The target is a ModE-family transcriptional regulator from bacteria, possibly shown here as a single domain. Proteins of this family control genes by binding DNA. The binder is an antibody Fv, with a heavy chain (HC) and a light chain (LC), each numbered sequentially from its first residue. Both the structures and the binding effects described here are computed predictions; nothing was measured in a laboratory.

Target sequence: MEIRFKIWVENDGVTLFGHGVEELLKGIDECRSLFAAAKKLKMSYRAAWGKIKDAEKRTGMQLVVTNGRKGMHLTENAQRIIMEFAKLENNVNELLHNCSNSLPIQDRESLQNTSATRPAPQTLEHSRLHMPHRAYA

Starting antibody: VH: EVQLQESGPGLAKPSQTLSLTCSVTGSSITDGLWNWIRKFPGNKLEYMGYIDYAGDTYYNPSLKSQISITRDTSKNHYYLQLNSVTTEDTATYYCARGFFYQPSFAVWGTGTTVTVSS VL: DIVLTQSPASLPVSLGQRATISCRASKSVTYRSSSYMHWYQQKPGQPPKPLIYLASRLQSGVPARFSGSGSGTDFTLNIHPVEEEDAATYYCQHSRNRPWTFGGGTKLEIK

A model of the two together, with the target as the first chain:
Amino acid sequence: MEIRFKIWVENDGVTLFGHGVEELLKGIDECRSLFAAAKKLKMSYRAAWGKIKDAEKRTGMQLVVTNGRKGMHLTENAQRIIMEFAKLENNVNELLHNCSNSLPIQDRESLQNTSATRPAPQTLEHSRLHMPHRAYA
Amino acid sequence: EVQLQESGPGLAKPSQTLSLTCSVTGSSITDGLWNWIRKFPGNKLEYMGYIDYAGDTYYNPSLKSQISITRDTSKNHYYLQLNSVTTEDTATYYCARGFFYQPSFAVWGTGTTVTVSS
Amino acid sequence: DIVLTQSPASLPVSLGQRATISCRASKSVTYRSSSYMHWYQQKPGQPPKPLIYLASRLQSGVPARFSGSGSGTDFTLNIHPVEEEDAATYYCQHSRNRPWTFGGGTKLEIK
């Protein structure tokens, strides 16, 4: 069993970037080429360019620079972003791996037991206990 | 071009602390993920741990009571310390550069062999 | 820990033929459509050299006769056609979860 997750970054409810931009930046860092990175991710050059430029607009940061024959490189900001994002993803994965055995998944002994065993009625109460309290700050 | 070179004592006695240095040129150790990996005489590879761009560490749980990884950013070196070694710590020790987002170890040092014997 | 089992341990192959090396993981190393399995070549007296990353992507500078495939728990490195310089030990390695682990190695010998 594996717990899955998605992470993206927002500012005041506006998505700045997520996994798609992260993968493209990683590809650029490896290949020194937006065209090569786009090809590896099976997207057109125009779509990849648009994704990068939209992310730059939303973040207010330059993410890539082109150095002529030396190709395309990540800025220091982009390098830091992909390192921090990947570090965060690794830590969450490790946390979730450690927690996967704690989920109240239907166990095989419960499946083997007859109707005489009362299954965990607590499962029904989990949905009632989470009444969200809205706080405006 | 990024280059890594290990250095160490070659020989250690049981119960001693093993100290190794990785000297890095061509990149700052504040960029990326800086790893230690060892290869035992039976050709098995073991991942030992890392120190990252921010100075945070990870140690393989099999080694966590023995291992320490540190760095000196001014020298652009990072270090492995392994306490209370036994003959089972005889191996070739490699330093290697990686990234959280780049899934393979892209650049390796040449390796340094350490023999632990009485 | 995810255990990687490589087979065969030793693989003699004639020049020009196909070499196929298997790596099986004790748990899936596939996450969000990426397979976190990597392959290295190591010759005596040298450090490991990266060949394949993310199961099937060729490392820069590696000849096209190397290819990787697989997903989940079952992965394969193929070399076709085998050349003399391919005599080496080959390792798989996963990066799905820490600690990262290696396979036991496959020694390719040219006959």
């Amino acid at each position: 069993m594996e717990i899955r997750f998605k992470i993206w970054v927002e500012n005041d409810g506006v998505t700045l970037f997520g996994h798609g931009v992260e993968e493209l930046l990683k590809g650029i860092d490896e290949c020194r080429s937006l065209f090569a990175a786009a090809k590896k991710l099976k997207m057109s050059y125009r779509a990849a360019w648009g994704k990068i430029k939209d992310a730059e607009k939303r973040t207010g940061m330059q993410l890539v620079v082109t150095n002529g024959r030396k190709g395309m490189h990540l800025t220091e900001n982009a390098q830091r972003i992909i390192m921090e994002f990947a570090k965060l993803e690794n830590n969450v994965n490790e946390l979730l791996h450690n927690c996967s055995n704690s989920l109240p998944i239907q166990d095989r002994e419960s499946l083997q037991n007859t109707s005489a065993t009362r299954p965990a009625p607590q499962t029904l109460e989990h949905s009632r206990l989470h009444m969200p309290h809205r706080a405006y700050a | 071009e990024v280059q890594l070179q290990e250095s160490g004592p070659g020989l250690a006695k049981p119960s001693q602390t093993l100290s190794l240095t990785c000297s890095v040129t061509g990149s700052s150790i504040t960029d990326g993920l800086w790893n230690w990996i060892r290869k035992f005489p039976g050709n098995k590879l073991e991942y030992m741990g890392y120190i990252d761009y921010a100075g945070d560490t990870y140690y393989n749980p099999s080694l966590k009571s023995q291992i320490s990884i540190t760095r000196d950013t001014s020298k652009n070196h990072y270090y492995l310390q392994l306490n209370s070694v036994t003959t089972e710590d005889t191996a070739t020790y490699y330093c290697a550069r990686g990234f959280f987002y780049q899934p393979s170890f892209a650049v390796w040092g040449t390796g340094t062999t350490v023999t632990v014997s009485s | 820990d995810i255990v990687l089992t490589q087979s065969p341990a030793s693989l003699p192959v004639s020049l020009g033929q196909r070499a196929t090396i298997s790596c099986r993981a004790s748990k899936s190393v596939t996450y969000r459509s990426s397979s976190y399995m990597h392959w290295y070549q190591q010759k005596p007296g040298q450090p490991p050299k990266p060949l394949i990353y993310l199961a099937s992507r060729l490392q820069s500078g590696v000849p096209a006769r190397f290819s990787g495939s697989g997903s989940g728990t079952d992965f394969t490195l193929n070399i076709h056609p085998v050349e003399e310089e391919d005599a080496a030990t080959y390792y798989c390695q996963h990066s799905r979860n820490r600690p990262w682990t290696f396979g036991g190695g496959t020694k390719l010998e040219i006959k």

The site combines two helical stretches of the target, His19 to Lys40 and Arg80 to His97, with a loop near its start, Met1 to Phe5. It is a patchwork: acids such as Glu22, Glu30, Glu89 and Glu94 sit among bases such as Lys26, Lys40 and Lys87, with greasy ground at Ile82, Met83 and Ala86. Each candidate below is compared with the working design, the best one found up to that point.

## Trial 1: two heavy-chain tyrosines and a light-chain arginine

This candidate carried HC Y53F/Y101I and LC R98K. Its predicted binding was reduced, so the starting antibody remained the working design. In that design, HC Tyr53 (CDR-H2) packed on target Arg80, Met83, Glu84 and Lys87 and hydrogen-bonded to Glu84. HC Tyr101 (CDR-H3) packed on Lys26, Ile82 and Met83, with hydrogen bonds to Asp29 and Gln79. LC Arg98 (CDR-L3) paired with Glu94 and hydrogen-bonded to Asn91. The candidate had no reliable modelled pose, so its new contacts are unknown. One plausible factor is that phenylalanine and isoleucine lack the hydroxyl group of tyrosine.

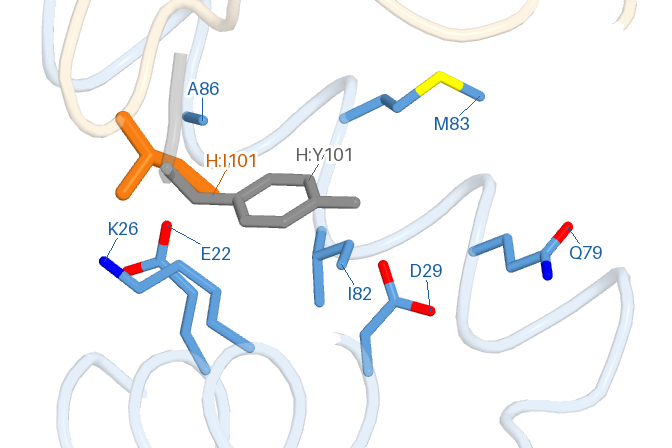
HC Y101I, with the old side chain in gray, the new one in orange and target residues including Lys26, Asp29, Ile82 and Met83 in blue. Only one of the repeated predictions is pictured each time, with dashes for its possible hydrogen bonds; a bond that most other predictions lack is treated as absent in the text.

## Trial 2: HC positions 56 and 101

HC D56W/Y101V came next, and predicted affinity was much lower; neither mutation was kept. HC Asp56, in CDR-H2, had formed a salt bridge with target Lys87, while HC Tyr101 had its mixture of packing and hydrogen bonds. Again no dependable pose was available. Tryptophan carries no charge, so it could not replace the salt bridge, which may be part of the loss.

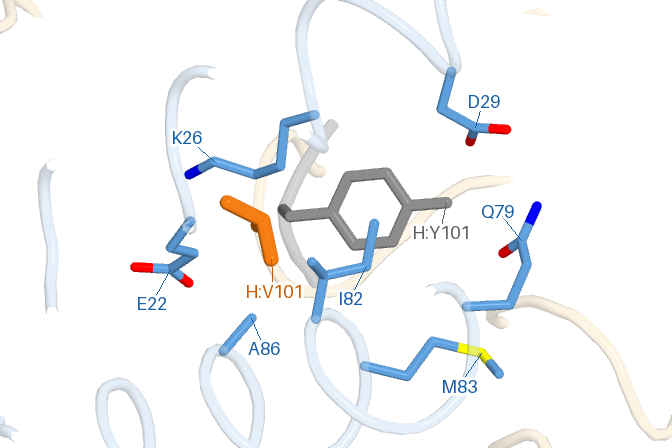
HC Y101V laid onto the earlier design's pose, near target Lys26, Asp29, Ile82 and Met83.

## Trial 3: HC position 56 with LC position 27

This candidate paired HC D56W with LC K27Y. Predicted binding was again strongly reduced, and the working design stood. LC Lys27 (CDR-L1) had made only slight contact with target His97, so it had little to lose, whereas HC Asp56 had its salt bridge to Lys87. That points towards D56W as the likelier problem, but without a trustworthy pose the two cannot be separated.

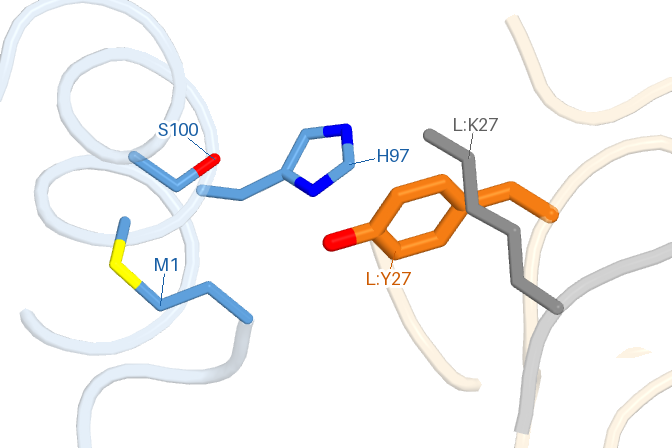
LC K27Y, shown with target Met1, His97 and Ser100.

## Trial 4: three contact residues across both chains

The mutations were HC Y53R/F100S and LC R98K. Predicted affinity fell by a large margin, and none was carried forward. HC Phe100 (CDR-H3) had packed on target Ala86, Lys87 and Asn90, a surface that small, polar serine would be expected to cover poorly. HC Tyr53 had sat beside Arg80 and Lys87, where an arginine could meet repulsion from like charges. The model placed this candidate too uncertainly to test either idea.

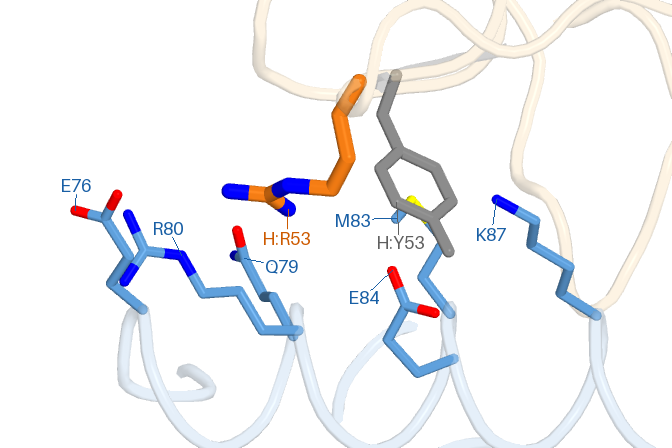
HC Y53R, with target Arg80, Met83, Glu84 and Lys87 among the residues drawn.

## Trial 5: HC position 52 and LC position 32

HC D52F was combined with LC R32V, and predicted binding was much reduced, leaving the working design as it was. HC Asp52 (CDR-H2) had formed a salt bridge with target Lys87, and LC Arg32 (CDR-L1) had packed on His19. Both replacements are uncharged, so the Lys87 salt bridge could not survive; that is a reasonable partial explanation, although the new pose was not reliable.

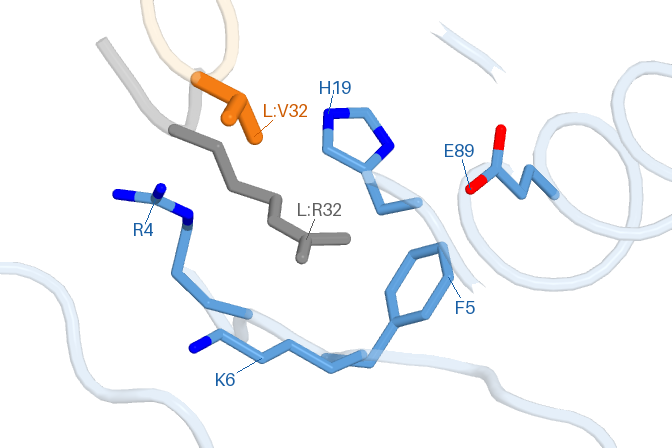
LC R32V, with target Phe5, His19 and Glu89 among the residues drawn.

## Trial 6: the tip of CDR-H3 and a CDR-L3 arginine

This candidate brought together HC F100W and LC R96K. Predicted binding was improved, and it became the working design. HC Trp100 kept the contacts of Phe100 with target Ala86, Lys87 and Asn90 and added Met83, which suits a larger aromatic ring on a partly greasy surface. LC Lys96 lost the salt bridge that Arg96 had made with Glu2 and only grazed Asn93 and Glu94. LC Asn97 now packed on His97. The contacts favor F100W as the source of the gain, but the pair was not tested separately.

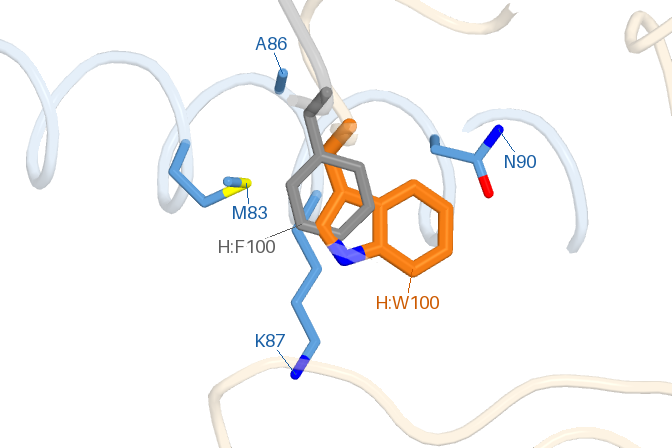
HC F100W, with target Met83, Ala86, Lys87 and Asn90.

## Trial 7: HC position 53 and two CDR-L1 serines

With HC Y53W and LC S33G/S34D, predicted affinity was lower, and the working design stayed. HC Trp53 kept the hydrogen bond to target Glu84 and its packing on Met83 and Lys87, but no longer packed on Glu84. LC Ser34 had hydrogen-bonded to Arg128; Asp34 had no steady contact, nor did Gly33. The whole pose shifted, and LC Asn97 lost His97. Extra aromatic bulk at HC 53 apparently brought no compensating contact.

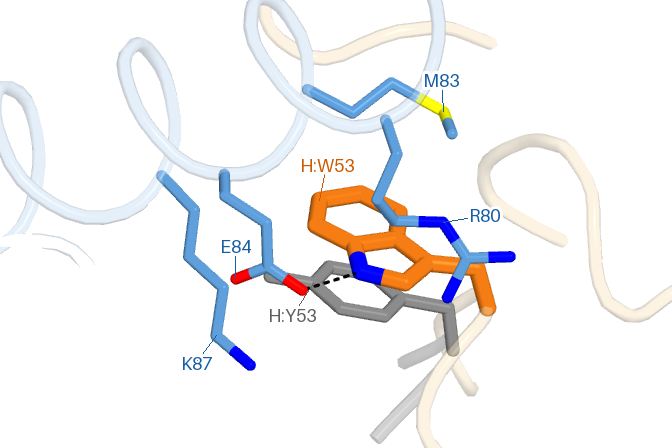
HC Y53W, with target Arg80, Met83, Glu84 and Lys87.

## Trial 8: HC position 99 and LC position 57

HC F99Y and LC R57Y left predicted binding essentially unchanged, so neither was adopted. HC Tyr99 (CDR-H3) packed on target Met83 just as Phe99 had. LC Arg57 (CDR-L2) had a salt bridge with Glu30 but sat close to the like-charged Lys40; Tyr57 gave up the first and packed on Lys40 instead. Losing an attraction and a repulsion together may roughly balance.

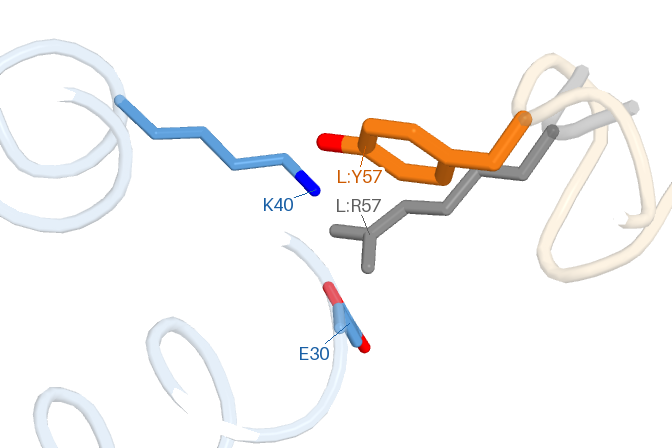
LC R57Y, with target Glu30 and Lys40.

## Trial 9: the CDR-H3 tip and two CDR-L1 neighbors

The candidate with HC W100V and LC Y31H/R32N had reduced predicted binding and was set aside. HC Val100 packed only on target Lys87, losing Met83, Ala86 and Asn90, as might be expected from a much smaller side chain. LC Tyr31 and Arg32 had made only light contacts, and their replacements made no more. The pose also moved, costing HC Tyr53 its packing on Lys87, HC Tyr101 its packing on Met83 and LC Tyr53 its hydrogen bond to Glu30.

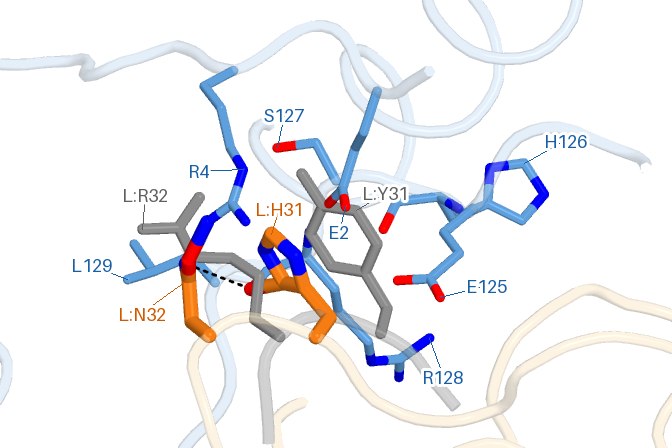
LC Y31H/R32N, with target Glu2, Arg4, Glu125 and Arg128 among the residues drawn.

## Trial 10: three light-chain positions

LC T30S/S34R/R98L lowered predicted affinity, and the working design was retained. LC Leu98 kept its packing on target Glu94 and the hydrogen bond from its own backbone to that residue. Being uncharged and nonpolar, its side chain could not keep the salt bridge to Glu94 or the hydrogen bond to Asn91. LC Arg34 gained a salt bridge with Glu23 but lay near the like-charged Lys26, and Ser30 merely brushed Glu2.

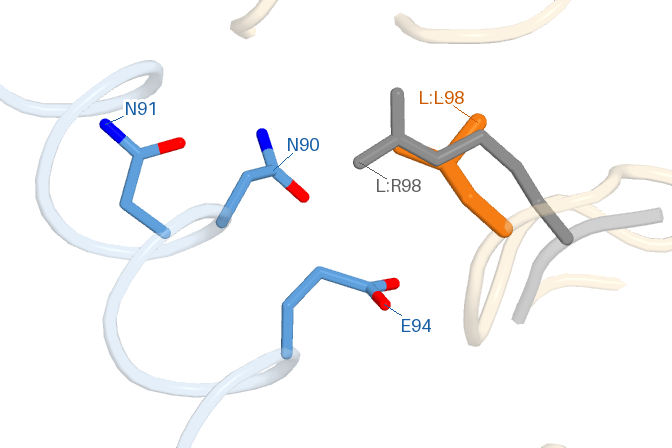
LC R98L, with target Asn90, Asn91 and Glu94.

## Trial 11: two light-chain tyrosines

For LC Y31K/Y53W, predicted binding was about the same, and the mutations were not carried forward. LC Lys31 packed on target Asn93 in place of the slight contacts Tyr31 had with Glu2, Arg4 and Phe5. LC Trp53, a framework residue, packed on Glu30 where Tyr53 had hydrogen-bonded to it. One modest contact replaced another at both positions, consistent with little net change.

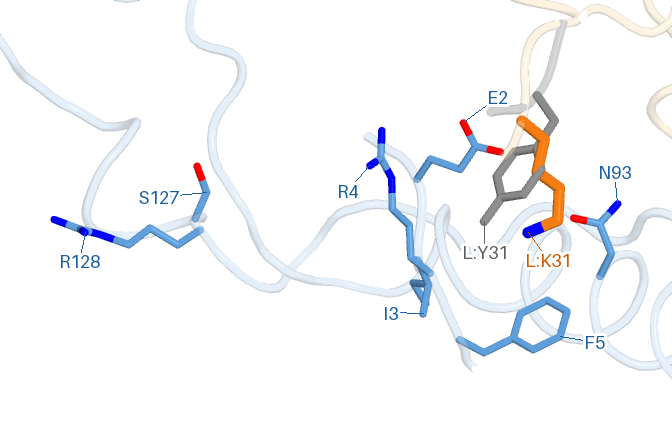
LC Y31K, with target Glu2, Arg4, Phe5 and Asn93 among the residues drawn.

## Trial 12: three neighbors in CDR-L1

LC T30I/Y31F/R32K improved predicted binding, and all three mutations entered the working design. LC Phe31 packed on target Phe5, Glu89 and Asn93, where Tyr31 had made only slight contact. LC Lys32 formed salt bridges with Glu22 and Glu89 and packed on Glu89, despite lying near Lys26. Ile30 added only a light touch on Glu2 and Arg4. A positive charge between two acids makes sense, but the pose shifted and the three changes cannot be ranked.

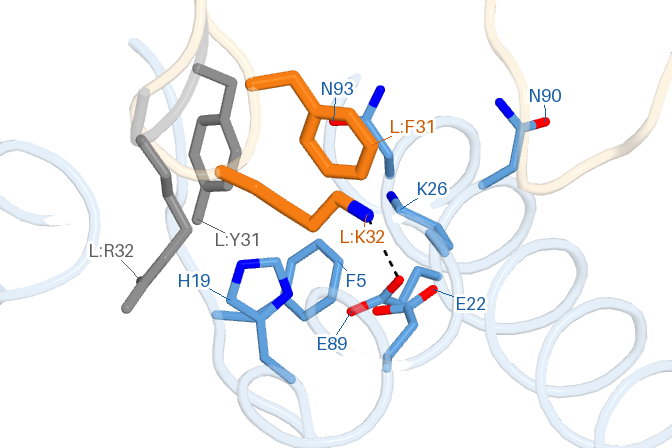
LC Y31F/R32K, with target Phe5, Glu22, Glu89 and Asn93 among the residues drawn.

## Trial 13: both ends of the light-chain interface

This candidate carried LC K27Y/S33D/N97L. Its predicted affinity was higher, and it became the working design. LC Tyr27 packed on target His97, which Lys27 had scarcely met. LC Asp33 formed a salt bridge with Arg4, an opposite charge that serine could not offer. LC Leu97 kept the packing on Glu94 and His97 but lost Asn97's hydrogen bond to Glu94. The gain belongs to the set, not to any one member.

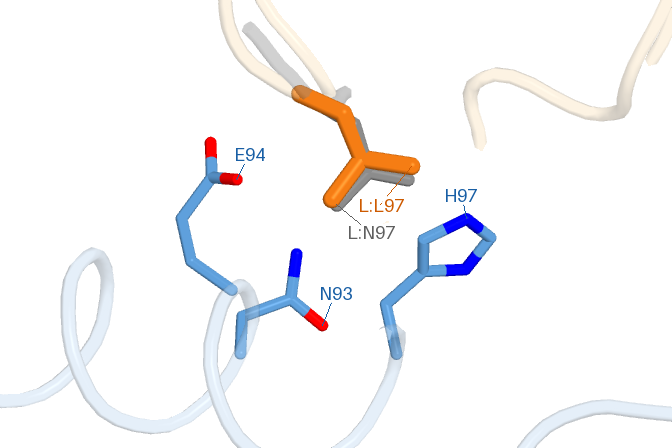
LC N97L, with target Asn93, Glu94 and His97.

## Trial 14: HC position 100 and LC position 32

HC W100L and LC K32R together reduced predicted binding, so the working design was unchanged. HC Leu100 packed only on target Lys87, a loss that fits its smaller, non-aromatic side chain. LC Arg32 kept the salt bridge to Glu89 and gained a hydrogen bond to the backbone of Phe5, but lost the salt bridge to Glu22 and the packing on His19 and Glu89. New hydrogen bonds from HC Tyr101 to Asp29 and LC Tyr27 to His97 did not make up the difference.

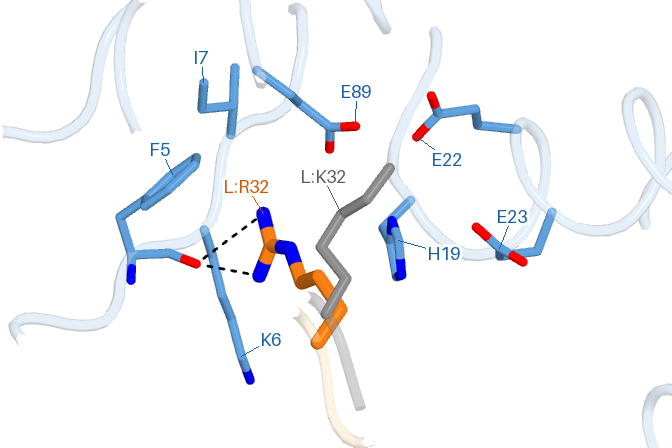
LC K32R, with target Phe5, His19, Glu22 and Glu89 among the residues drawn.

## The final design

The best design overall was the candidate from trial 13, carrying HC F100W and LC K27Y/T30I/Y31F/R32K/S33D/R96K/N97L. Its predicted binding was far better than that of the starting antibody, with moderate confidence in the modelled interface.

Final antibody: VH: EVQLQESGPGLAKPSQTLSLTCSVTGSSITDGLWNWIRKFPGNKLEYMGYIDYAGDTYYNPSLKSQISITRDTSKNHYYLQLNSVTTEDTATYYCARGFWYQPSFAVWGTGTTVTVSS VL: DIVLTQSPASLPVSLGQRATISCRASYSVIFKDSSYMHWYQQKPGQPPKPLIYLASRLQSGVPARFSGSGSGTDFTLNIHPVEEEDAATYYCQHSKLRPWTFGGGTKLEIK

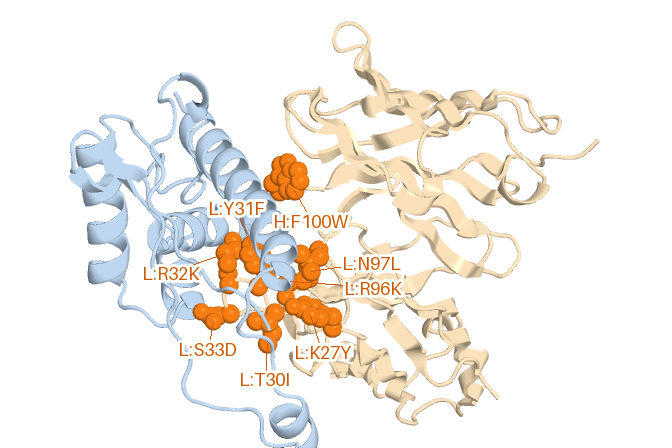
The whole final complex, with the target in pale blue, the antibody in pale orange and the side chains that differ from the start as orange spheres.

## What this target wants from a binder

The predictions favor a large aromatic side chain at HC 100, over target Met83, Ala86, Lys87 and Asn90. Tryptophan arrived with an improvement, while serine, valine and leucine all appeared in weaker candidates. They also favor keeping tyrosine at HC 53 and HC 101, and acids at HC 52 and HC 56 to face Lys87, though every replacement there was tested alongside other mutations.

On the light chain, arginine at position 98 looks worth keeping for Glu94 and Asn91: lysine and leucine appeared only in losing combinations. Position 32 seems to suit lysine, near Glu22 and Glu89; arginine did less well, but only alongside W100L. Phenylalanine at 31, aspartate at 33 opposite Arg4, and tyrosine at 27 with leucine at 97 near His97 all came in with improved sets, so their separate worth is unknown. Tyrosine at 27 had also appeared in a much weaker candidate, beside D56W. HC 99 and LC 57 tolerated change.

What to avoid, on these predictions, is shrinking the HC 100 side chain or removing the charges that face Lys87 and Glu94.